The target was an FMN-dependent dehydrogenase from Microbacteriaceae, possibly a single domain of it: MPSYRITLSPGALRQGASPERVIPTMTDAAAELVTVEASDVQLVRGTPRIVVRFTADDDELAEQVAAHAASVAATVVEVGGWFVTRRDRGRWKRIA

The starting nanobody, numbered sequentially rather than by an antibody scheme, was: EVQLVESGGGLVQPGGSLTLSCAASGFTFSGATTAWYRQAPGKKRELVAGINVWGLTDYMDSVKGRFTISRDNAKNSVYLQMNSLRAEDTAVYYCATISDLGGGFDERKMELWGQGTLVTVSS

Computed backbone of the complex, before any changes:
Amino acid sequence: MPSYRITLSPGALRQGASPERVIPTMTDAAAELVTVEASDVQLVRGTPRIVVRFTADDDELAEQVAAHAASVAATVVEVGGWFVTRRDRGRWKRIA
Amino acid sequence: EVQLVESGGGLVQPGGSLTLSCAASGFTFSGATTAWYRQAPGKKRELVAGINVWGLTDYMDSVKGRFTISRDNAKNSVYLQMNSLRAEDTAVYYCATISDLGGGFDERKMELWGQGTLVTVSS
């Protein structure tokens, strides 16, 4: 099965939310549908991005997983945007 | 009332150390990105170090290995440990915060600023 990544740009925390809950909320949501391989926060030019890696049968399922995970993450943090990449011959290629 | 209060500045000899503190009232650092900036006379204000809510840090090149930013959520405070101080570190140091987790350490995006604490490194 191909490996995919959701990359999400967080905004402000929702009232009553804790920053330590953001990544688990997103990964738990993805894990309802697929196997989550890893999660991390990466800095891109000093700007944090939340990254969740998972496997899925195809791009369509990967997009549905990412949309679901982003929607659930939005209950704890404002979401500035997200996109999906697929592992393709050692590189990450954007699919959505 | 929401405010940031810096403390710990002073006069120190080259090679010396200081710890700056930034205390928050009216909000918590656990939900905020915090950074230290400094401004020397006649120079632009510049980022020194930043820490986000996940504990990821960034430093300007000239202070890497000498300065350490940290956060103590129980004390609702952010610290800048400054070691091996040099004359060029002489400046007013400001702490600043933003609640947007995606904002990084861009000075122009900061929402709340302290009044500053003077650090003088004199040989």
């Amino acid at each position: 099965m191909p490996s995919y990544r959701i990359t999400l740009s967080p905004g402000a925390l929702r009232q009553g939310a804790s920053p330590e809950r953001v990544i688990p909320t997103m990964t738990d949501a993805a894990a309802e549908l697929v196997t989550v391989e890893a999660s991390d926060v990466q800095l891109v030019r000093g700007t944090p991005r939340i990254v969740v890696r998972f496997t899925a049968d195809d791009d369509e399922l990967a997009e549905q997983v990412a949309a679901h995970a982003a929607s659930v993450a939005a209950t704890v943090v404002e979401v500035g945007g997200w996109f999906v990449t697929r592992r393709d011959r050692g590189r990450w290629k954007r699919i959505a | 009332e929401v405010q940031l209060v810096e403390s710990g500045g002073g006069l120190v000899q080259p090679g010396g150390s200081l710890t700056l503190s930034c205390a928050a009232s009216g909000f918590t650092f656990s939900g905020a990105t915090t950074a230290w900036y400094r401004q020397a006379p006649g120079k632009k204000r510049e980022l020194v170090a930043g820490i986000n809510v996940w504990g990821l840090t960034d430093y300007m090149d000239s202070v890497k290995g000498r300065f350490t930013i940290s956060r103590d959520n129980a004390k609702n405070s952010v610290y800048l440990q400054m070691n091996s101080l040099r004359a060029e570190d002489t400046a007013v140091y400001y702490c600043a915060t933003i609640s947007d987790l995606g904002g990084g350490f861009d000075e122009r995006k900061m929402e709340l600023w302290g009044q500053g604490t003077l650090v003088t490194v004199s040989s």

All the structures and binding effects described here were predicted by computation, and none was measured.

The first variant changed glycine 102 to valine and glycine 104 to tryptophan in the binder's CDR3. Gly102 had made a backbone hydrogen bond with target Pro10, while Gly104 had grazed target Gly46, Thr47 and Pro48. The pair ranked far worse than the start. No reliable binding pose emerged, so crowding by the added side chains was only a guess.

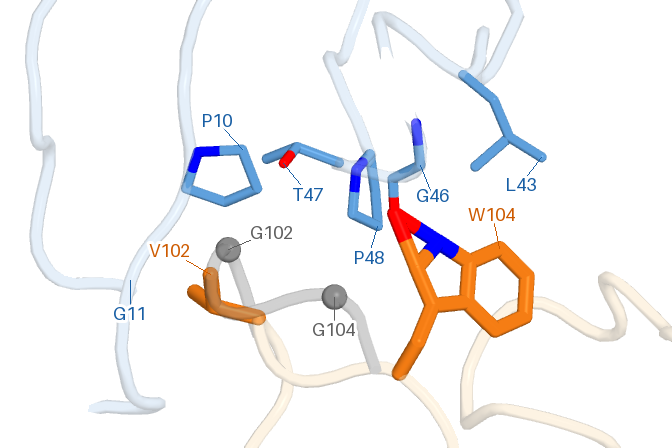
Glycine 102 to valine and glycine 104 to tryptophan, with old residues gray, new ones orange, and target residues, including Pro10 and Pro48, blue. The close-ups each come from a single predicted structure, whose polar contacts are dashed; only those that persist from model to model count as bonds in the text.

Next came asparagine 52 to isoleucine in CDR2, where the asparagine had only brushed target Leu43 and Pro48. Predicted affinity rose, and this became the working design. Ile52 packed against both residues, and binder Leu56 reached target Gln42, although binder Trp54 lost its packing on Pro48. A hydrocarbon side chain probably suited this nonpolar patch better than an amide.

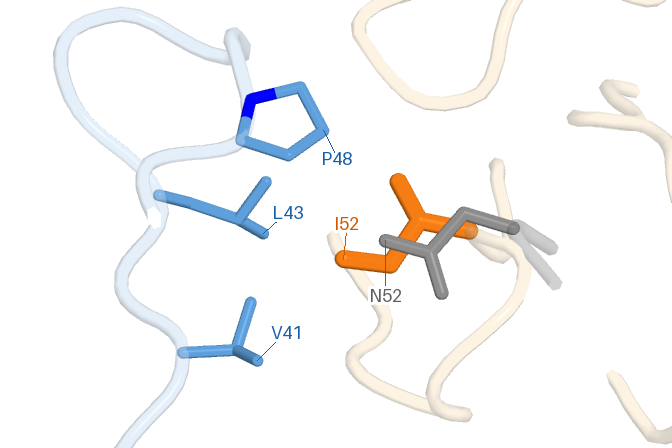
Asparagine 52 to isoleucine, with target Val41, Leu43 and Pro48.

Tryptophan 54 to isoleucine, in CDR2, was then paired with glycine 102 to phenylalanine. The tryptophan had rested on target Pro10, Ile23, Val41 and Ile50, and the glycine had bonded to Pro10's backbone. The variant scored far below the working design and could not be placed confidently. Losing the broad ring may have hurt, but that substitution was not isolated.

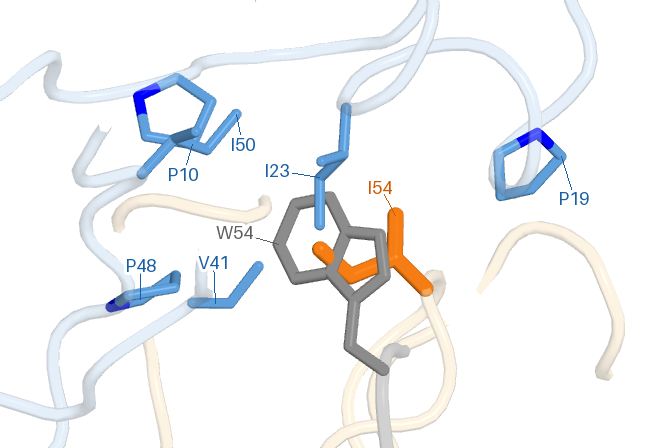
Tryptophan 54 to isoleucine, with target Pro10, Ile23, Val41 and Ile50.

Another variant combined isoleucine 52 to asparagine with glycine 102 to phenylalanine, replacing the residue packed on target Leu43 and Pro48 and the one bonded to target Pro10. It was far inferior by the score, with no dependable pose. It undid a favorable substitution, though the phenylalanine could also have contributed.

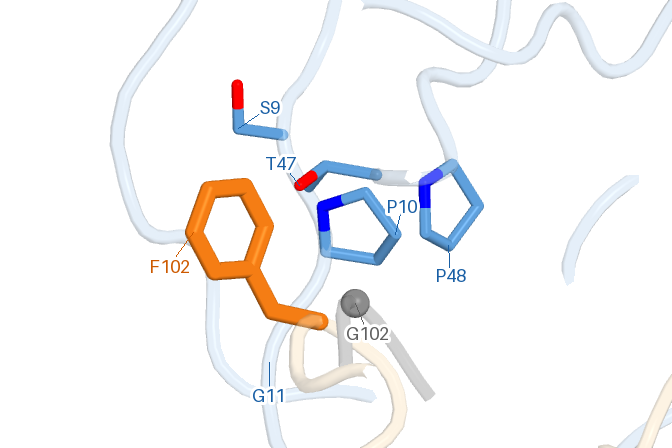
Glycine 102 to phenylalanine, with target Ser9, Pro10 and Gly11.

Glycine 102 to phenylalanine was also made alone, at the same backbone link to target Pro10. It was predicted to weaken binding greatly, and the pose was uncertain. This substitution was therefore enough to do the damage, perhaps because a ring could not fit where the two backbones met.

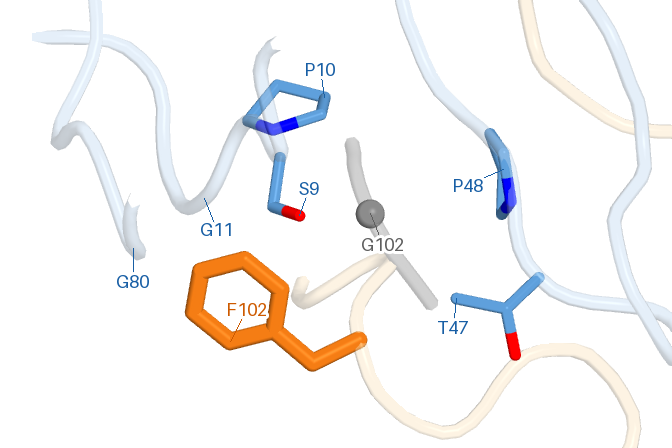
Glycine 102 to phenylalanine, laid onto the earlier design's pose, with target Ser9, Pro10 and Gly80.

Isoleucine 52 to valine came with glycine 104 to glutamine. Ile52 had covered target Leu43 and Pro48, and Gly104 had skimmed target Gly46 through Pro48. Predicted affinity fell sharply. Without a trustworthy structure, contacts could not explain the fall, and neither substitution could be singled out.

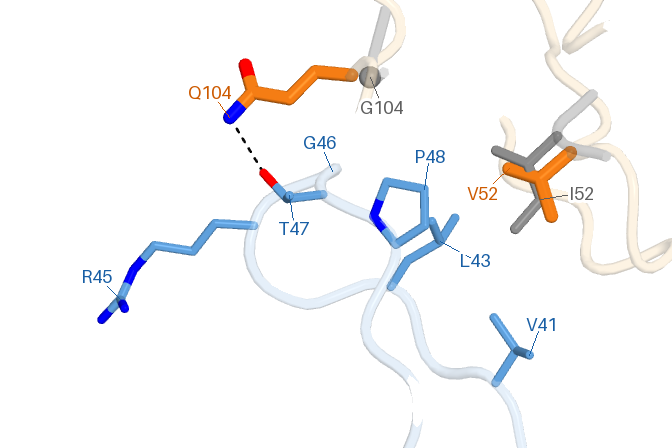
Isoleucine 52 to valine and glycine 104 to glutamine, with target Leu43, Thr47 and Pro48.

Glycine 102 to tyrosine and glycine 104 to arginine followed, at the backbone bond to target Pro10 and the light contact around target Thr47. This variant ranked far worse than the working design and yielded no convincing complex. The result was consistent with limited room at position 102, leaving the arginine's share unknown.

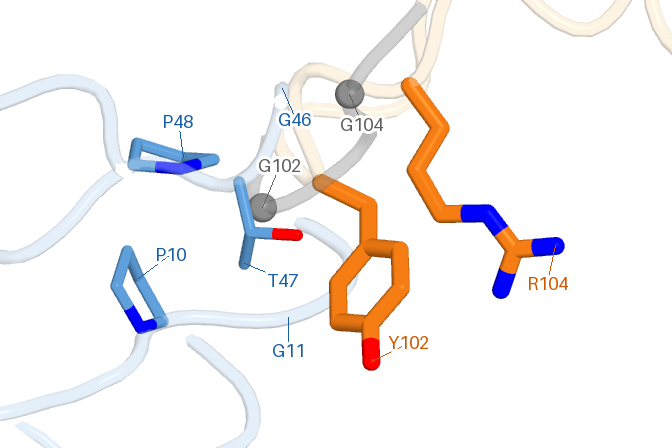
Glycine 102 to tyrosine and glycine 104 to arginine, with target Pro10, Gly11 and Thr47.

Further along CDR3, phenylalanine 105 to leucine replaced a ring that had scarcely reached target Gly46. The variant ranked about level with the working design and was not kept. Leu105 formed a backbone hydrogen bond with Gly46, which apparently brought no net benefit.

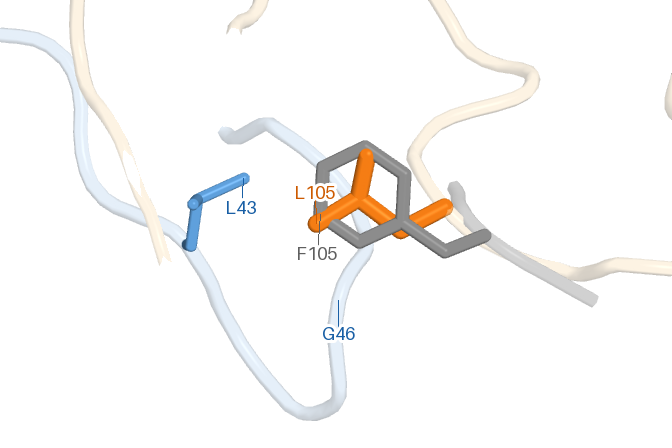
Phenylalanine 105 to leucine, with target Leu43 and Gly46.

Isoleucine 52 to asparagine was next joined by glycine 102 to leucine. The isoleucine had packed on target Leu43 and Pro48, and the glycine had bonded to target Pro10. The combination scored far below the working design. Asn52 kept only faint contact, while Leu102 lay against target Ser9, Pro10 and Gly80 without the backbone bond. Binder Leu101 also lost its bond to target Gly11, suggesting that new packing could not make up for disturbing both sites.

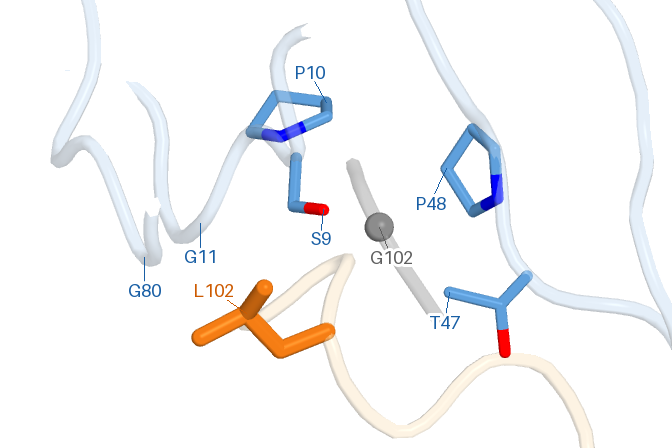
Glycine 102 to leucine, with target Ser9, Pro10, Gly11 and Gly80.

Glycine 31 to asparagine, in CDR1, was also tried with glycine 102 to leucine. Gly31 had lacked any steady partner, whereas Gly102 had its bond to target Pro10. The variant ranked worse. Asn31 brushed target Leu13 and Pro19, and Leu102 packed on target Ser9 through Gly11 and on Gly80. The backbone bonds to Pro10 and Gly11 again disappeared, a likely reason for the decline.

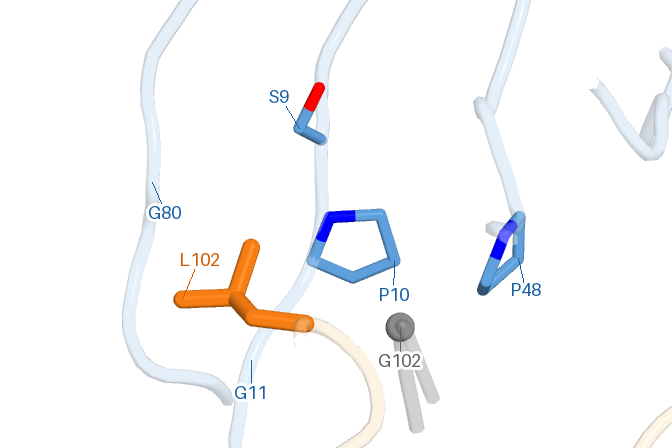
Glycine 102 to leucine, with target Ser9 through Gly11, Pro48 and Gly80.

Glycine 104 to threonine added a small side chain where the binder had grazed target Gly46 through Pro48. Predicted affinity was essentially unchanged, and the glycine stayed. Thr104 packed on target Thr47, and binder Trp54 regained Pro48. This position seemed to tolerate a modest side chain without profiting from it.

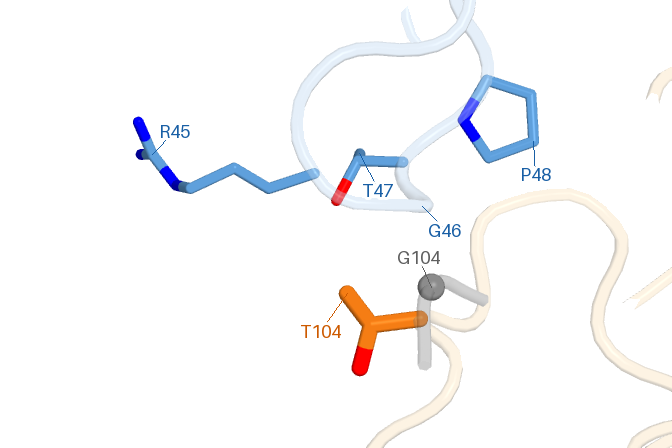
Glycine 104 to threonine, with target Arg45 through Pro48.

Alanine 32 to arginine, in CDR1, accompanied glycine 103 to arginine, in CDR3. The alanine had made no lasting contact, and the glycine had just reached target Pro48. The pair was superior by the score and was carried forward. Neither arginine touched the target steadily, but binder Leu101 gained packing on target Gly11. An indirect effect on loop shape or charge was possible, though the contacts did not establish one.

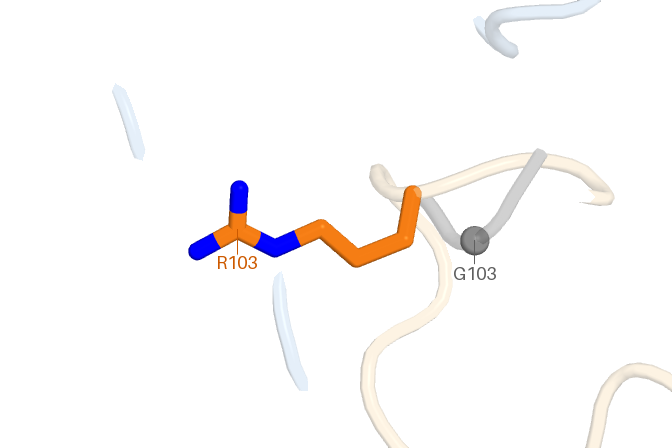
Glycine 103 to arginine, with no target residue near enough to draw.

In CDR2, valine 53 to glutamine altered a residue resting on Pro19, in a target helix. Predicted binding weakened greatly. Gln53 still packed there, but binder Trp54 lost a hydrogen bond to Pro19's backbone, and binder Leu101 lost its packing on target Gly11. The longer, polar side chain may have unsettled the neighboring tryptophan.

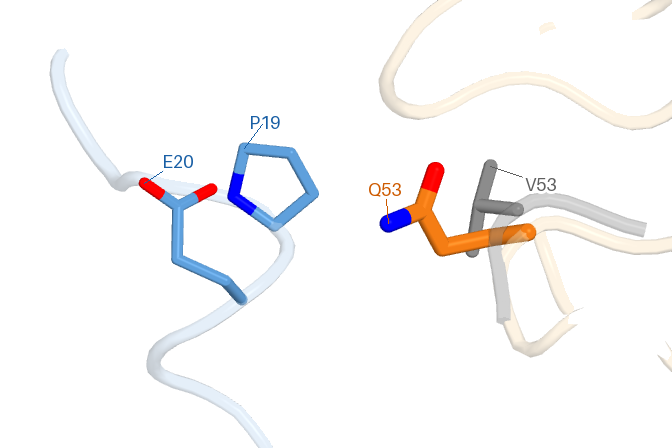
Valine 53 to glutamine, with target Pro19 and Glu20.

The next variant made glycine 31 to serine and glycine 102 to isoleucine substitutions. Gly31 by then grazed target Leu13 and Pro19, and Gly102 still bonded to target Pro10. It scored below the working design. Ser31 brushed only Leu13, while Ile102 kept the backbone bond and packed on target Ser9. However, binder Ile52, Asp100 and Leu101 lost packing on target Pro48, Gly11 and Leu13, respectively, so bulk at 102 may have displaced other contacts.

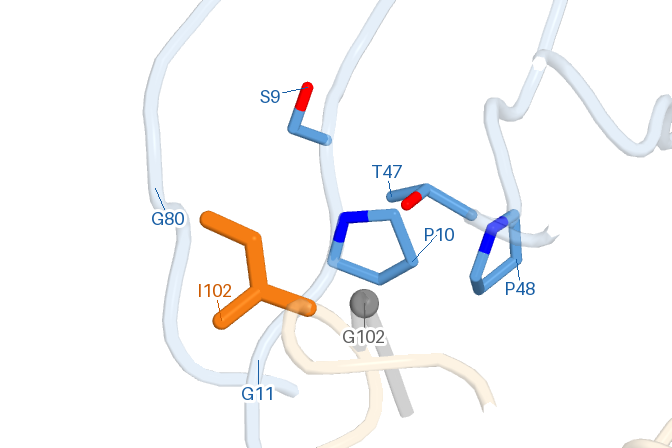
Glycine 102 to isoleucine, with target Ser9, Pro10, Gly11 and Pro48.

Phenylalanine 105 to leucine was then made in the arginine-bearing working design, where the ring lightly touched target Leu43 and Gly46. It ranked far worse. Leu105 both packed on Gly46 and bonded to its backbone, so the contacts offered no explanation. Since this substitution had been neutral earlier, its effect apparently depended on the surrounding sequence.

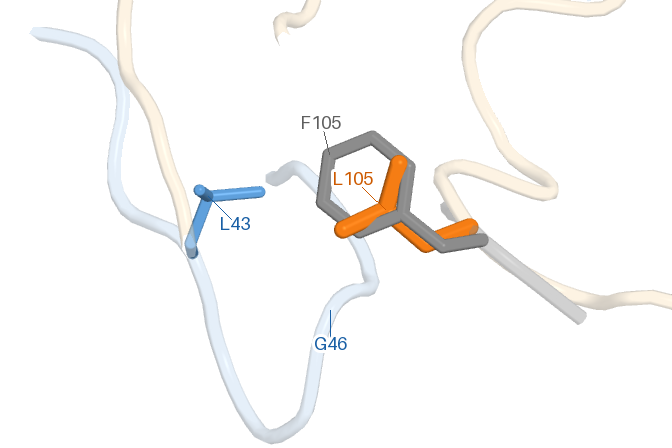
Phenylalanine 105 to leucine, beside target Leu43 and Gly46.

Glycine 31 to aspartate was coupled with serine 99 to valine, in CDR3. Both old residues had made glancing contacts, Gly31 with target Leu13 and Pro19, and Ser99 with target Gly11 and Ala12. The variant scored about the same and was set aside. Both new residues stayed peripheral, and binder Asp100 and Leu101 lost packing on Gly11 and Leu13, respectively, suggesting that those contacts were dispensable.

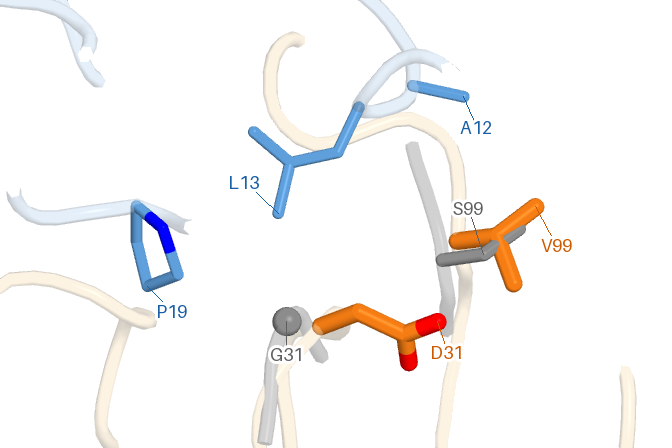
Glycine 31 to aspartate and serine 99 to valine, with target Ala12, Leu13 and Pro19.

Valine 53 to proline changed the CDR2 residue lying against target Pro19. It was predicted to strengthen binding and entered the working design. Pro53 kept that contact, binder Trp54 gained packing on target Pro19 and Pro48, and binder Leu101 also reached Pro48. The packing of binder Asp100 on target Gly11, and of Leu101 on target Leu13, was lost. A compact, rigid proline may have held the tryptophan in a favorable position.

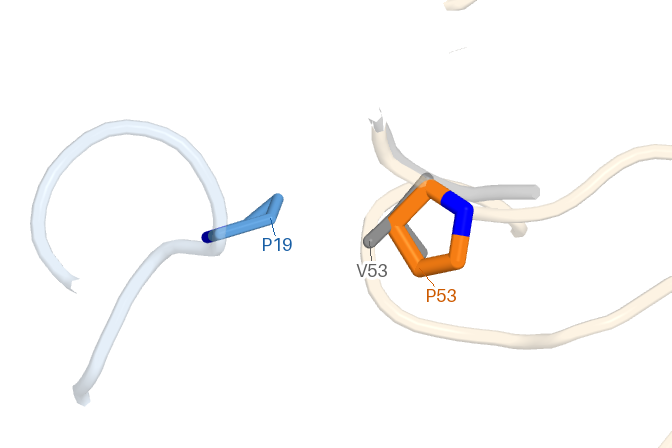
Valine 53 to proline, with target Pro19.

Threonine 33 to asparagine, in CDR1, came with serine 99 to arginine. Thr33 had had no stable partner, and Ser99 had skimmed target Gly11 and Ala12. The variant scored above the working design, and both substitutions were kept. Asn33 grazed target Pro48, Arg99 retained the serine's light contacts, and binder Trp54 and Leu101 stopped packing on Pro48. These shifts did not account for the gain or show which substitution supplied it.

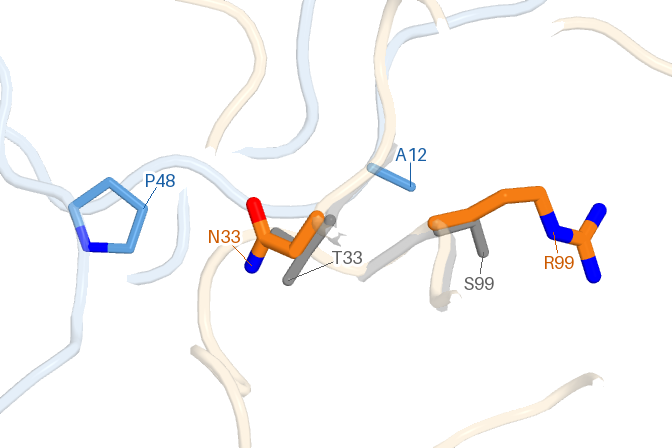
Threonine 33 to asparagine and serine 99 to arginine, with target Ala12 and Pro48.

Isoleucine 52 to aspartate replaced the side chain seated on target Leu43 and Pro48. Predicted affinity fell steeply, and the isoleucine stayed. Asp52 made only marginal contact with those residues and target Val41, probably because a short, charged group was poorly matched to their nonpolar surface.

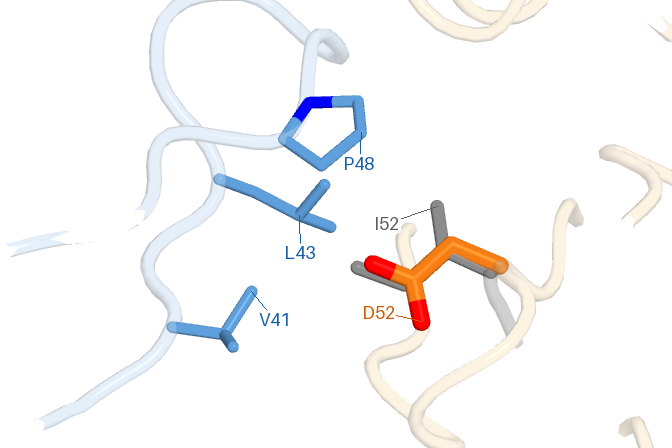
Isoleucine 52 to aspartate, with target Val41, Leu43 and Pro48.

The best design overall carried Arg32, Asn33, Ile52, Pro53, Arg99 and Arg103, had a confidently predicted interface, and ranked far better than the start: EVQLVESGGGLVQPGGSLTLSCAASGFTFSGRNTAWYRQAPGKKRELVAGIIPWGLTDYMDSVKGRFTISRDNAKNSVYLQMNSLRAEDTAVYYCATIRDLGRGFDERKMELWGQGTLVTVSS

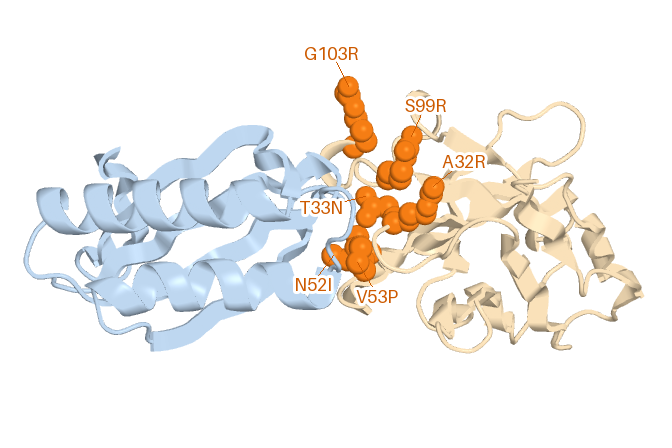
The whole final complex, with the target pale blue, the binder pale orange, and side chains that differ from the start as orange spheres.

The predictions favored a nonpolar CDR2 surface. That meant isoleucine at 52 against target Leu43 and Pro48, and compact proline at 53 against target Pro19. Binder Trp54 spread its large ring over target Pro10, Pro19, Val22, Val41 and Ile50 and hydrogen bonded to Pro19's backbone, while binder Leu56, never varied, covered the target strand from Val41 to Leu43.

In CDR3, they favored close backbone pairing, with binder Leu101 bonded to target Gly11 and a glycine at 102 bonded to target Pro10. The arginines and Asn33 lay outside this core and were favored only as tested, in pairs. They disfavored the polar or charged residues tried at 52 and 53, leucine at 105 once Arg32 and Arg103 were present, and, most consistently, a bulky side chain in place of Gly102.